# Swapping side chains on a nanobody against RhaS

The target is RhaS, a helix-turn-helix transcriptional activator from Gammaproteobacteria, and the sequence used may represent just one domain. Its binding site combined helical stretches with neighbouring loops.

Target sequence: MKLLQRWLRKHFRLTKSIPGPLKQALESFNENAAPGVLNEQISVSQRHVERLFKHWMEMTPKQYQRILRVKRAIDYIREHSRANLAEVAHQFGFSDQAHMTREFRAIARITPGKV

Starting nanobody: EVQLVESGGGLVQPGGSLRLSCTTSTSISNLYYMGWYRQAPGKQRELVASIMGDDRPGYADSMKGRFTISRDNARNTVFLEMNNLTTEDTAVYYCNAILWGLFSPPKSYWGQGTQVTVSS

This is the structural model for those sequences.
């Protein structure tokens, strides 16, 4: 089972209607590069955000951010067919190309070269 | 559409310093990635320095602590401070930004470039 496919189905549901605090948390992820850090500007407690993520997404905010990072890198590679993969890893907040490859395999069951 | 304008390039003697600026048409606090790249004649484009949305800087190994990237969110500007320049630093320097929305794919934007020439 691909974590990315499950994430995409739940992500589509979120584009229709979501609780305000969950929307605030999702929007804050655009400002943070590293998974596992929540923006302190969120209007509710971290525990409340985690509860919302568990209910709506069936995953932690950190897991969501990891999947989002992989999804964004995939979309970028598809739009830029000649992209340098070491640069992509750097641009999307992976520590190196090897780290990006491990995350692609774990989350999407594909390597960056096969995108 | 995001527009990037580089400035600060020019002719400088070896050992000199320059400060490059990249001003964006949108808030840089909404950008995930800003990077400086360079391309010397006959060479491939290479990363020089980058800065992430969480202000985490990155540098290519060849910069050897001579270059510093920083940003000023109030002016929508990213800076590259270049010190102790050598003729090997002669290149066109480009600013790159990657922008995404919550539900849209990332888009990459490039400036037109600014020439840096290090010559005695």
């Amino acid at each position: 089972m691909k974590l990315l496919q499950r994430w995409l189905r739940k992500h589509f549901r979120l584009t229709k209607s979501i609780p305000g605090p969950l929307k605030q948390a999702l929007e804050s992820f655009n400002e943070n590069a590293a998974p596992g850090v929540l923006n302190e500007q969120i209007s509710v407690s971290q525990r409340h955000v985690e509860r919302l993520f568990k209910h709506w997404m069936e995953m932690t905010p950190k897991q969501y951010q990891r999947i989002l990072r992989v999804k964004r890198a995939i979309d970028y590679i598809r739009e830029h067919s000649r992209a340098n993969l070491a640069e992509v890893a750097h641009q999307f907040g992976f520590s190196d190309q090897a780290h990006m490859t491990r995350e692609f395999r774990a989350i999407a069951r594909i390597t960056p070269g096969k995108v | 559409e995001v527009q990037l304008v580089e400035s600060g390039g020019g002719l400088v003697q070896p050992g000199g310093s320059l400060r490059l600026s990249c001003t964006t048409s949108t808030s840089i606090s909404n950008l995930y990635y800003m990077g400086w790249y360079r391309q010397a004649p006959g060479k491939q484009r290479e990363l020089v320095a980058s800065i992430m949305g969480d202000d985490r800087p990155g540098y290519a190994d060849s910069m050897k602590g001579r270059f510093t990237i920083s940003r000023d969110n109030a002016r929508n500007t990213v800076f590259l401070e270049m010190n102790n320049l050598t003729t090997e630093d002669t290149a066109v320097y480009y600013c790159n930004a990657i922008l995404w929305g919550l539900f849209s794919p990332p888009k990459s934007y490039w400036g037109q470039g600014t020439q840096v020439t290090v010559s005695s």

Numbering runs sequentially along each chain, without an antibody scheme. All structures and outcomes here are plausible model predictions, unverified by experiment. Each trial swapped binder residues on the incumbent, the best design up to that point.

## Trial 1: S50N/G58D

In CDR2, S50 hydrogen-bonded to and packed against target H90, which G58 only grazed. Against the target, S50N/G58D made for a far worse predicted binder. No reliable pose emerged. Larger side chains may have crowded H90, but neither swap was tested alone.

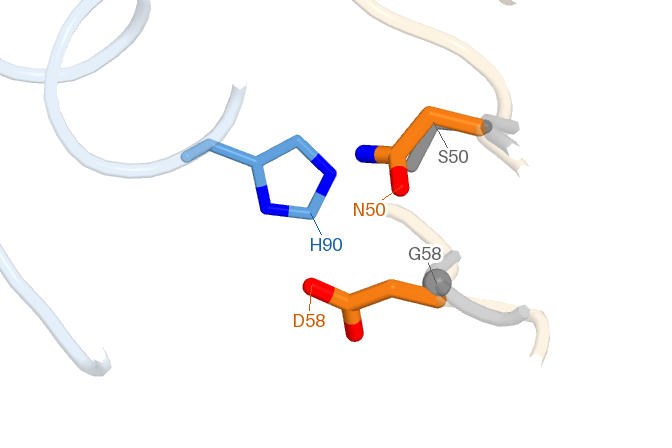
S50N/G58D laid onto the earlier pose near target H90, with old side chains gray, new ones orange and target residues blue. Only one of the repeated predictions is pictured each time, with dashes for its possible hydrogen bonds; only those that persist from model to model count as bonds in the text.

## Trial 2: Y32H/W100L

Y32 in CDR1 packed against target A33 and F92 and bonded to the backbone of F92 and G93. W100 in CDR3 bonded to target N30 and packed against it, R72 and F92. Introducing Y32H/W100L brought no real shift in predicted binding. The histidine met target N32 and the Q91 backbone, while the leucine kept only R72. Neither large ring seemed essential.

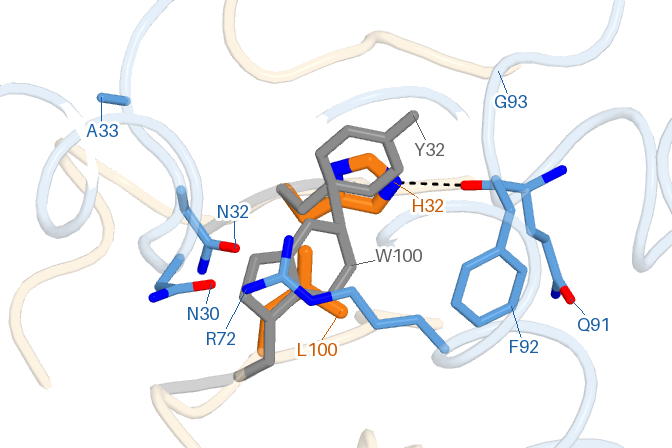
Y32H/W100L among target N30, N32, R72, Q91 and F92.

## Trial 3: Y33L/S108E

Y33 in CDR1 lay against target H90 and Q91, and S108 in CDR3 against target Y76. Y33L/S108E sharply weakened predicted affinity. The model could not place the binder confidently; either the lost ring or the added charge could have been responsible.

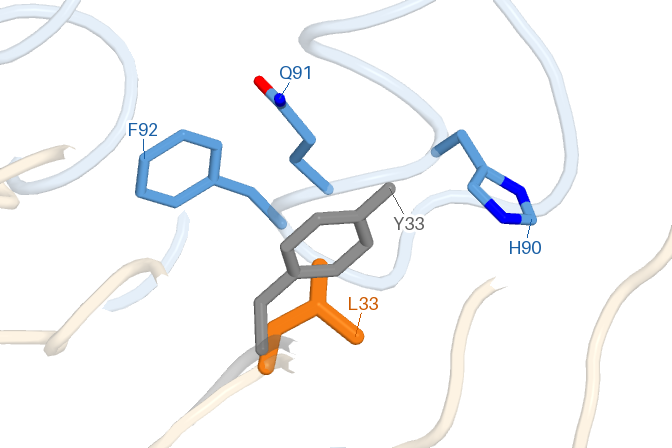
Y33L laid onto the earlier pose beside target H90, Q91 and F92.

## Trial 4: Y32Q/S108T

These swaps replaced the tyrosine on target A33 and F92 and the serine on target Y76. In the incumbent, they produced no net change in modelled binding. The glutamine bonded to the target's N30 backbone and touched E31, while the threonine met H80. New contacts apparently offset the old.

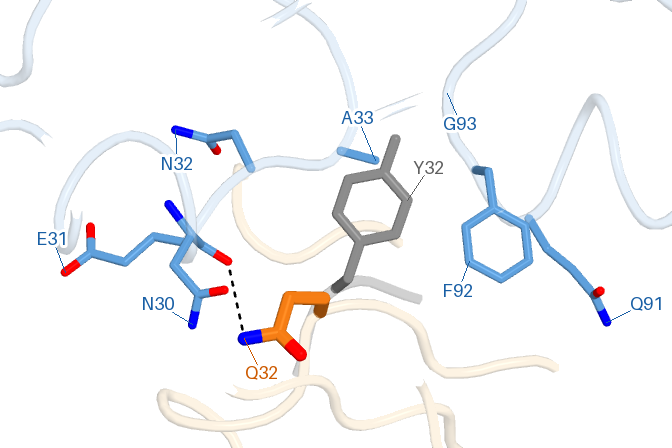
Y32Q near target N30, E31, A33 and F92.

## Trial 5: Y32V/N96L

Y32 rested on target A33 and F92, while N96 in CDR3 hydrogen-bonded to target Q91. Y32V/N96L made for a much poorer predicted binder, with no dependable pose. Neither replacement side chain can hydrogen-bond, which may have mattered at either position.

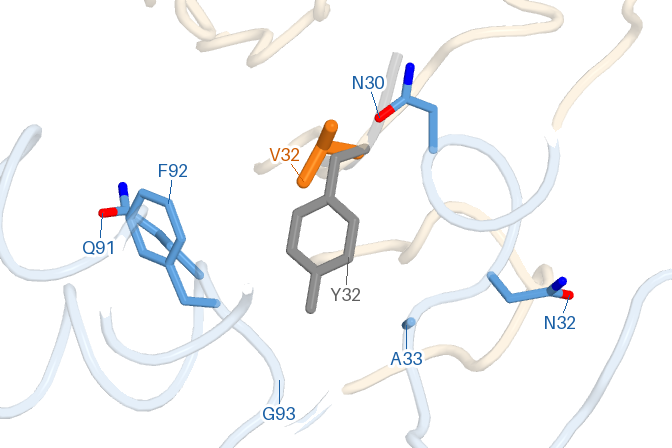
Y32V laid onto the earlier pose near target A33, F92 and G93.

## Trial 6: Y32N

Here the tyrosine contacting target A33, F92 and G93 was swapped alone. The result was an improvement in predicted binding, and Y32N was carried forward. The asparagine bonded to the target's N30 backbone, and binder L102 gained a backbone bond to N30, although F103 left target T15. A short amide may have suited this polar stretch, with length mattering, since glutamine had reached the same backbone in a pair that gained nothing.

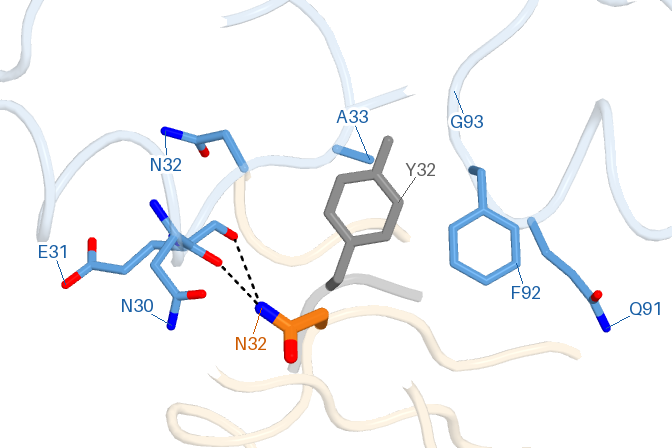
Y32N beside target N30, E31, N32 and F92.

## Trial 7: Y33N

Y33 packed against target H90 and Q91. Y33N greatly reduced expected affinity and left no credible pose. This single swap implicated the tyrosine directly, probably because a short amide cannot supply its broad packing surface.

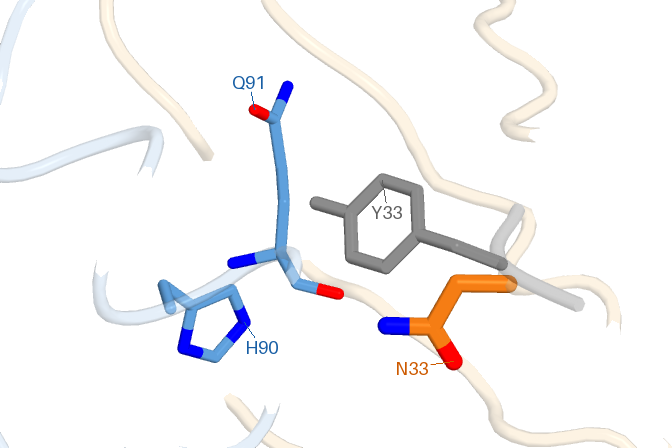
Y33N laid onto the earlier pose beside target H90 and Q91.

## Trial 8: Y33F/P106T/S108T

Y33 touched target H90 and Q91, P106 in CDR3 nestled against target R72, Y76 and F92, and S108 was the serine that began on Y76. Together the swaps produced a large loss in predicted binding, without a trustworthy pose. S108T had been tolerated earlier, so suspicion fell on losing the tyrosine's hydroxyl or the proline's rigidity.

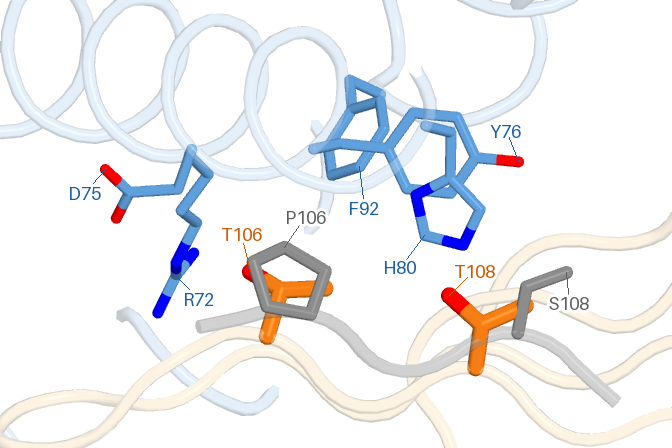
P106T/S108T with target R72, D75, Y76, H80 and F92.

## Trial 9: F103Y/P105L

In CDR3, F103 now packed against target F12, and P105 against target D75. F103Y/P105L made for a far weaker binder in the model, which found no convincing pose. A hydroxyl may have fitted poorly against a nonpolar surface, or the loop may have needed its proline.

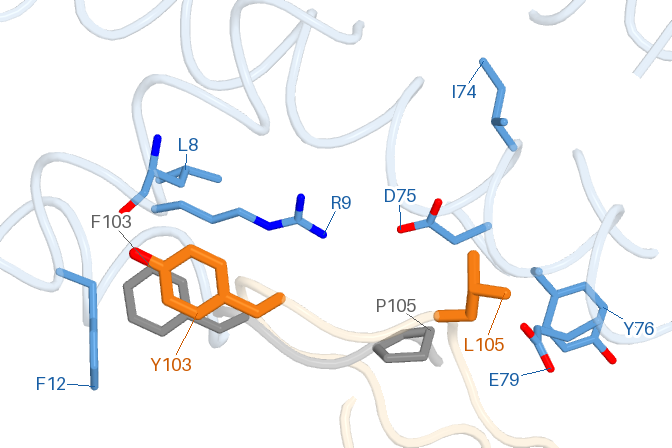
F103Y/P105L laid onto the earlier pose near target F12 and D75.

## Trial 10: G58S/G101S/P106L

G58 brushed target H90, G101 in CDR3 brushed target N30, and P106 packed against target R72, Y76 and F92. With these swaps came a steep decline in predicted binding and no settled pose. Glycine and proline both shape loops, so CDR3 may have been distorted, though no single swap could be blamed.

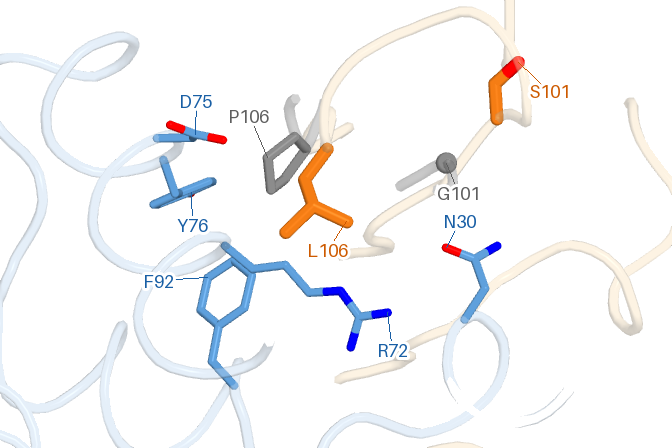
G101S/P106L laid onto the earlier pose near target N30, R72, Y76 and F92.

## Trial 11: N32K/R56G/N96M

Binder N32 bonded to the target's N30 backbone, R56 in CDR2 skimmed target A34, and N96 bonded to target Q91. The trio severely weakened computed affinity, and the pose became uncertain. Disturbing those hydrogen bonds was a plausible but unisolated cause.

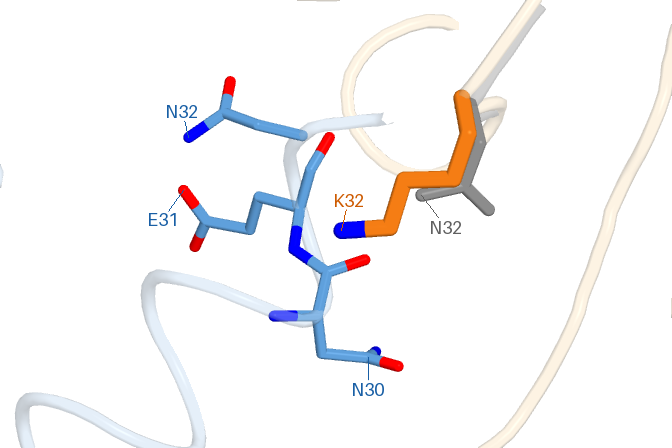
N32K laid onto the earlier pose beside target N30, E31 and N32.

## Trial 12: M52R/G53S

In CDR2, M52 only lightly touched target A33, H90 and Q91, as G53 did target E31. Introduced into the incumbent, M52R/G53S produced a gain in predicted binding, and both were kept. The arginine bonded to the backbone of target H90 and Q91, the serine bonded to that of E31, and binder F103 regained target T15. Hydrogen-bond donors probably suited the exposed backbone here, though the credit belonged to the pair.

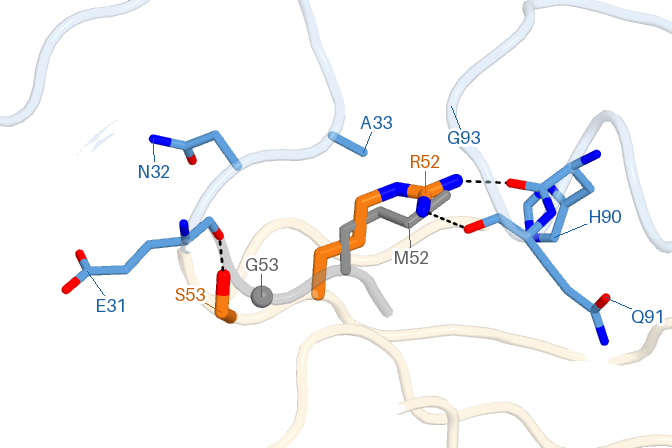
M52R/G53S with target E31, A33, H90 and Q91.

## Trial 13: S50I/F103L/P106G

S50 bonded to target H90, F103 lay on target H11, L14 and T15, and P106 on target R72, Y76 and F92. These swaps made for a far worse predicted binder that could not be docked with confidence. A hydroxyl, an aromatic ring and a backbone restraint vanished together, and any could have mattered.

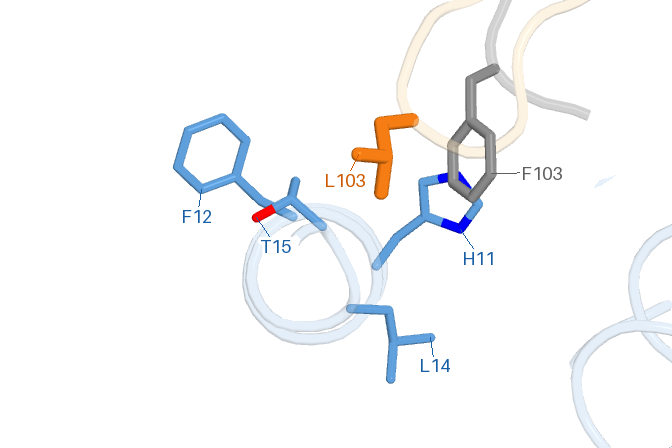
F103L beside target H11, F12, L14 and T15.

## Trial 14: N96E

N96 had been hydrogen-bonding to target Q91. Introducing N96E gave essentially no shift in expected binding, and it was not kept. The glutamate bonded to both Q91 and Y76 on the target, but binder Y33 and S50 stopped packing on H90, and R52 lost the Q91 backbone. Gains and losses seemed to cancel.

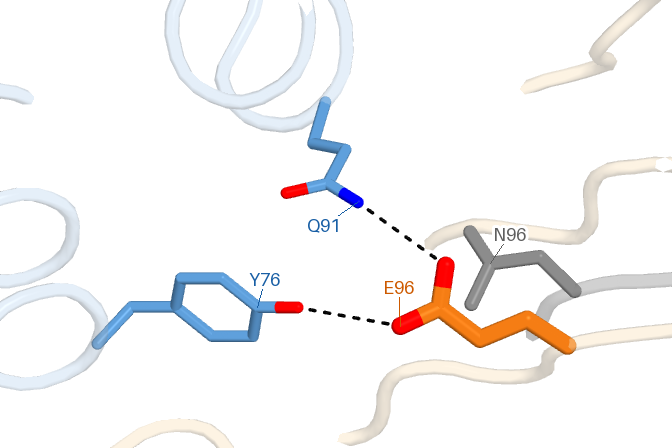
N96E with target Y76 and Q91.

## Trial 15: P57T

P57 in CDR2 had no consistent contact with the target. P57T left predicted affinity about as it was, and the incumbent stayed. The threonine just reached target H90, while binder R52 lost its bond to the Q91 backbone. The position was probably too peripheral to matter much alone.

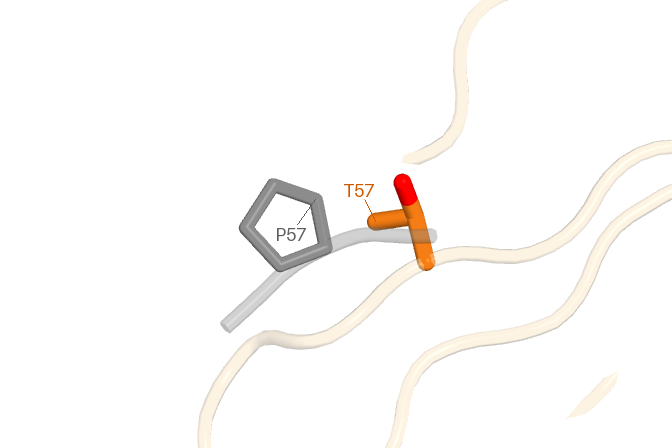
P57T, with no target residue close enough to draw.

## Trial 16: P57T/G58N/W100F

Neither P57 nor G58 had a steady contact, while W100 bonded to the target's N30 backbone and packed against A33, R72 and F92. The swaps produced a gain in modelled binding, and all were kept. N58 bonded to target E87 and packed on H90, F100 retained R72 and F92, and T57 grazed H90. Binder Y33 also bonded to E87, while R45 lost its salt bridge there and binder N32 released target N30.

Since P57T alone had been neutral, the gain probably involved G58N or W100F. An amide can donate a hydrogen bond to E87, which the aspartate of trial 1 could not.

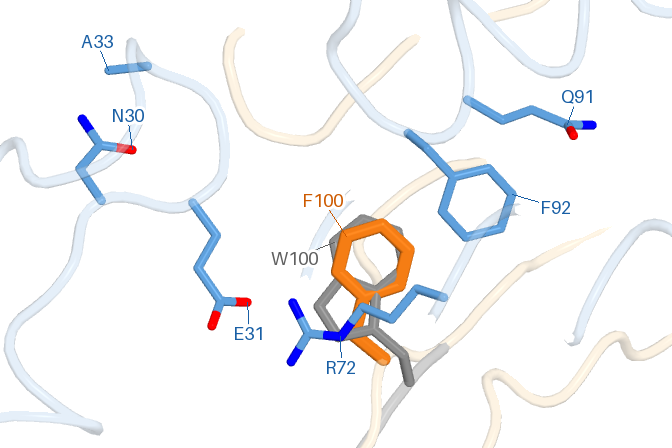
W100F near target N30, A33, R72 and F92.

## The best design

The best design carried Y32N/M52R/G53S/P57T/G58N/W100F. It was predicted to bind far better than the start, although its interface was only moderately certain.

Final nanobody: EVQLVESGGGLVQPGGSLRLSCTTSTSISNLNYMGWYRQAPGKQRELVASIRSDDRTNYADSMKGRFTISRDNARNTVFLEMNNLTTEDTAVYYCNAILFGLFSPPKSYWGQGTQVTVSS

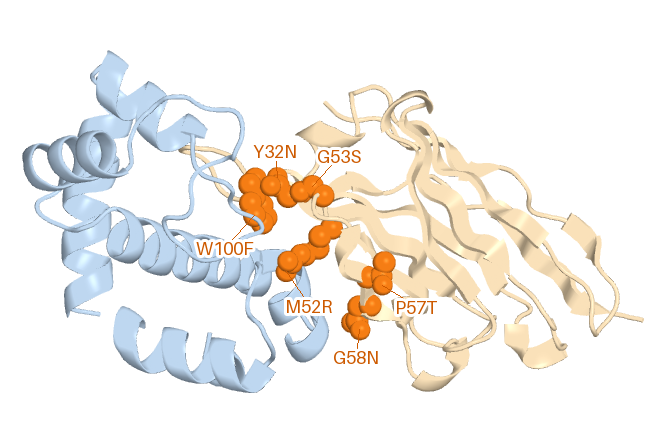
The final complex, with the target pale blue, the binder pale orange and side chains changed from the start as orange spheres.

## What this target wants

The predictions favor a tyrosine at binder position 33, against target E87, H90 and Q91, surrounded by hydrogen-bonding side chains: Y37, S50, R52 and N58. Near target N30 to N32, they favor small polar residues such as asparagine at binder position 32 and serine at 53.

In CDR3, they favor nonpolar packing: I98 on target Y76 and Q91, F100 and P106 on R72 and F92, L102 on L26, P105 on D75, and F103 on H11, L14, T15 and I18.

The clearest thing to avoid is trading Y33 for a small side chain. Replacing binder S50, F103 or the CDR3 prolines, or making position 96 hydrophobic, also accompanied large predicted losses, but only in combinations, so those warnings are less certain.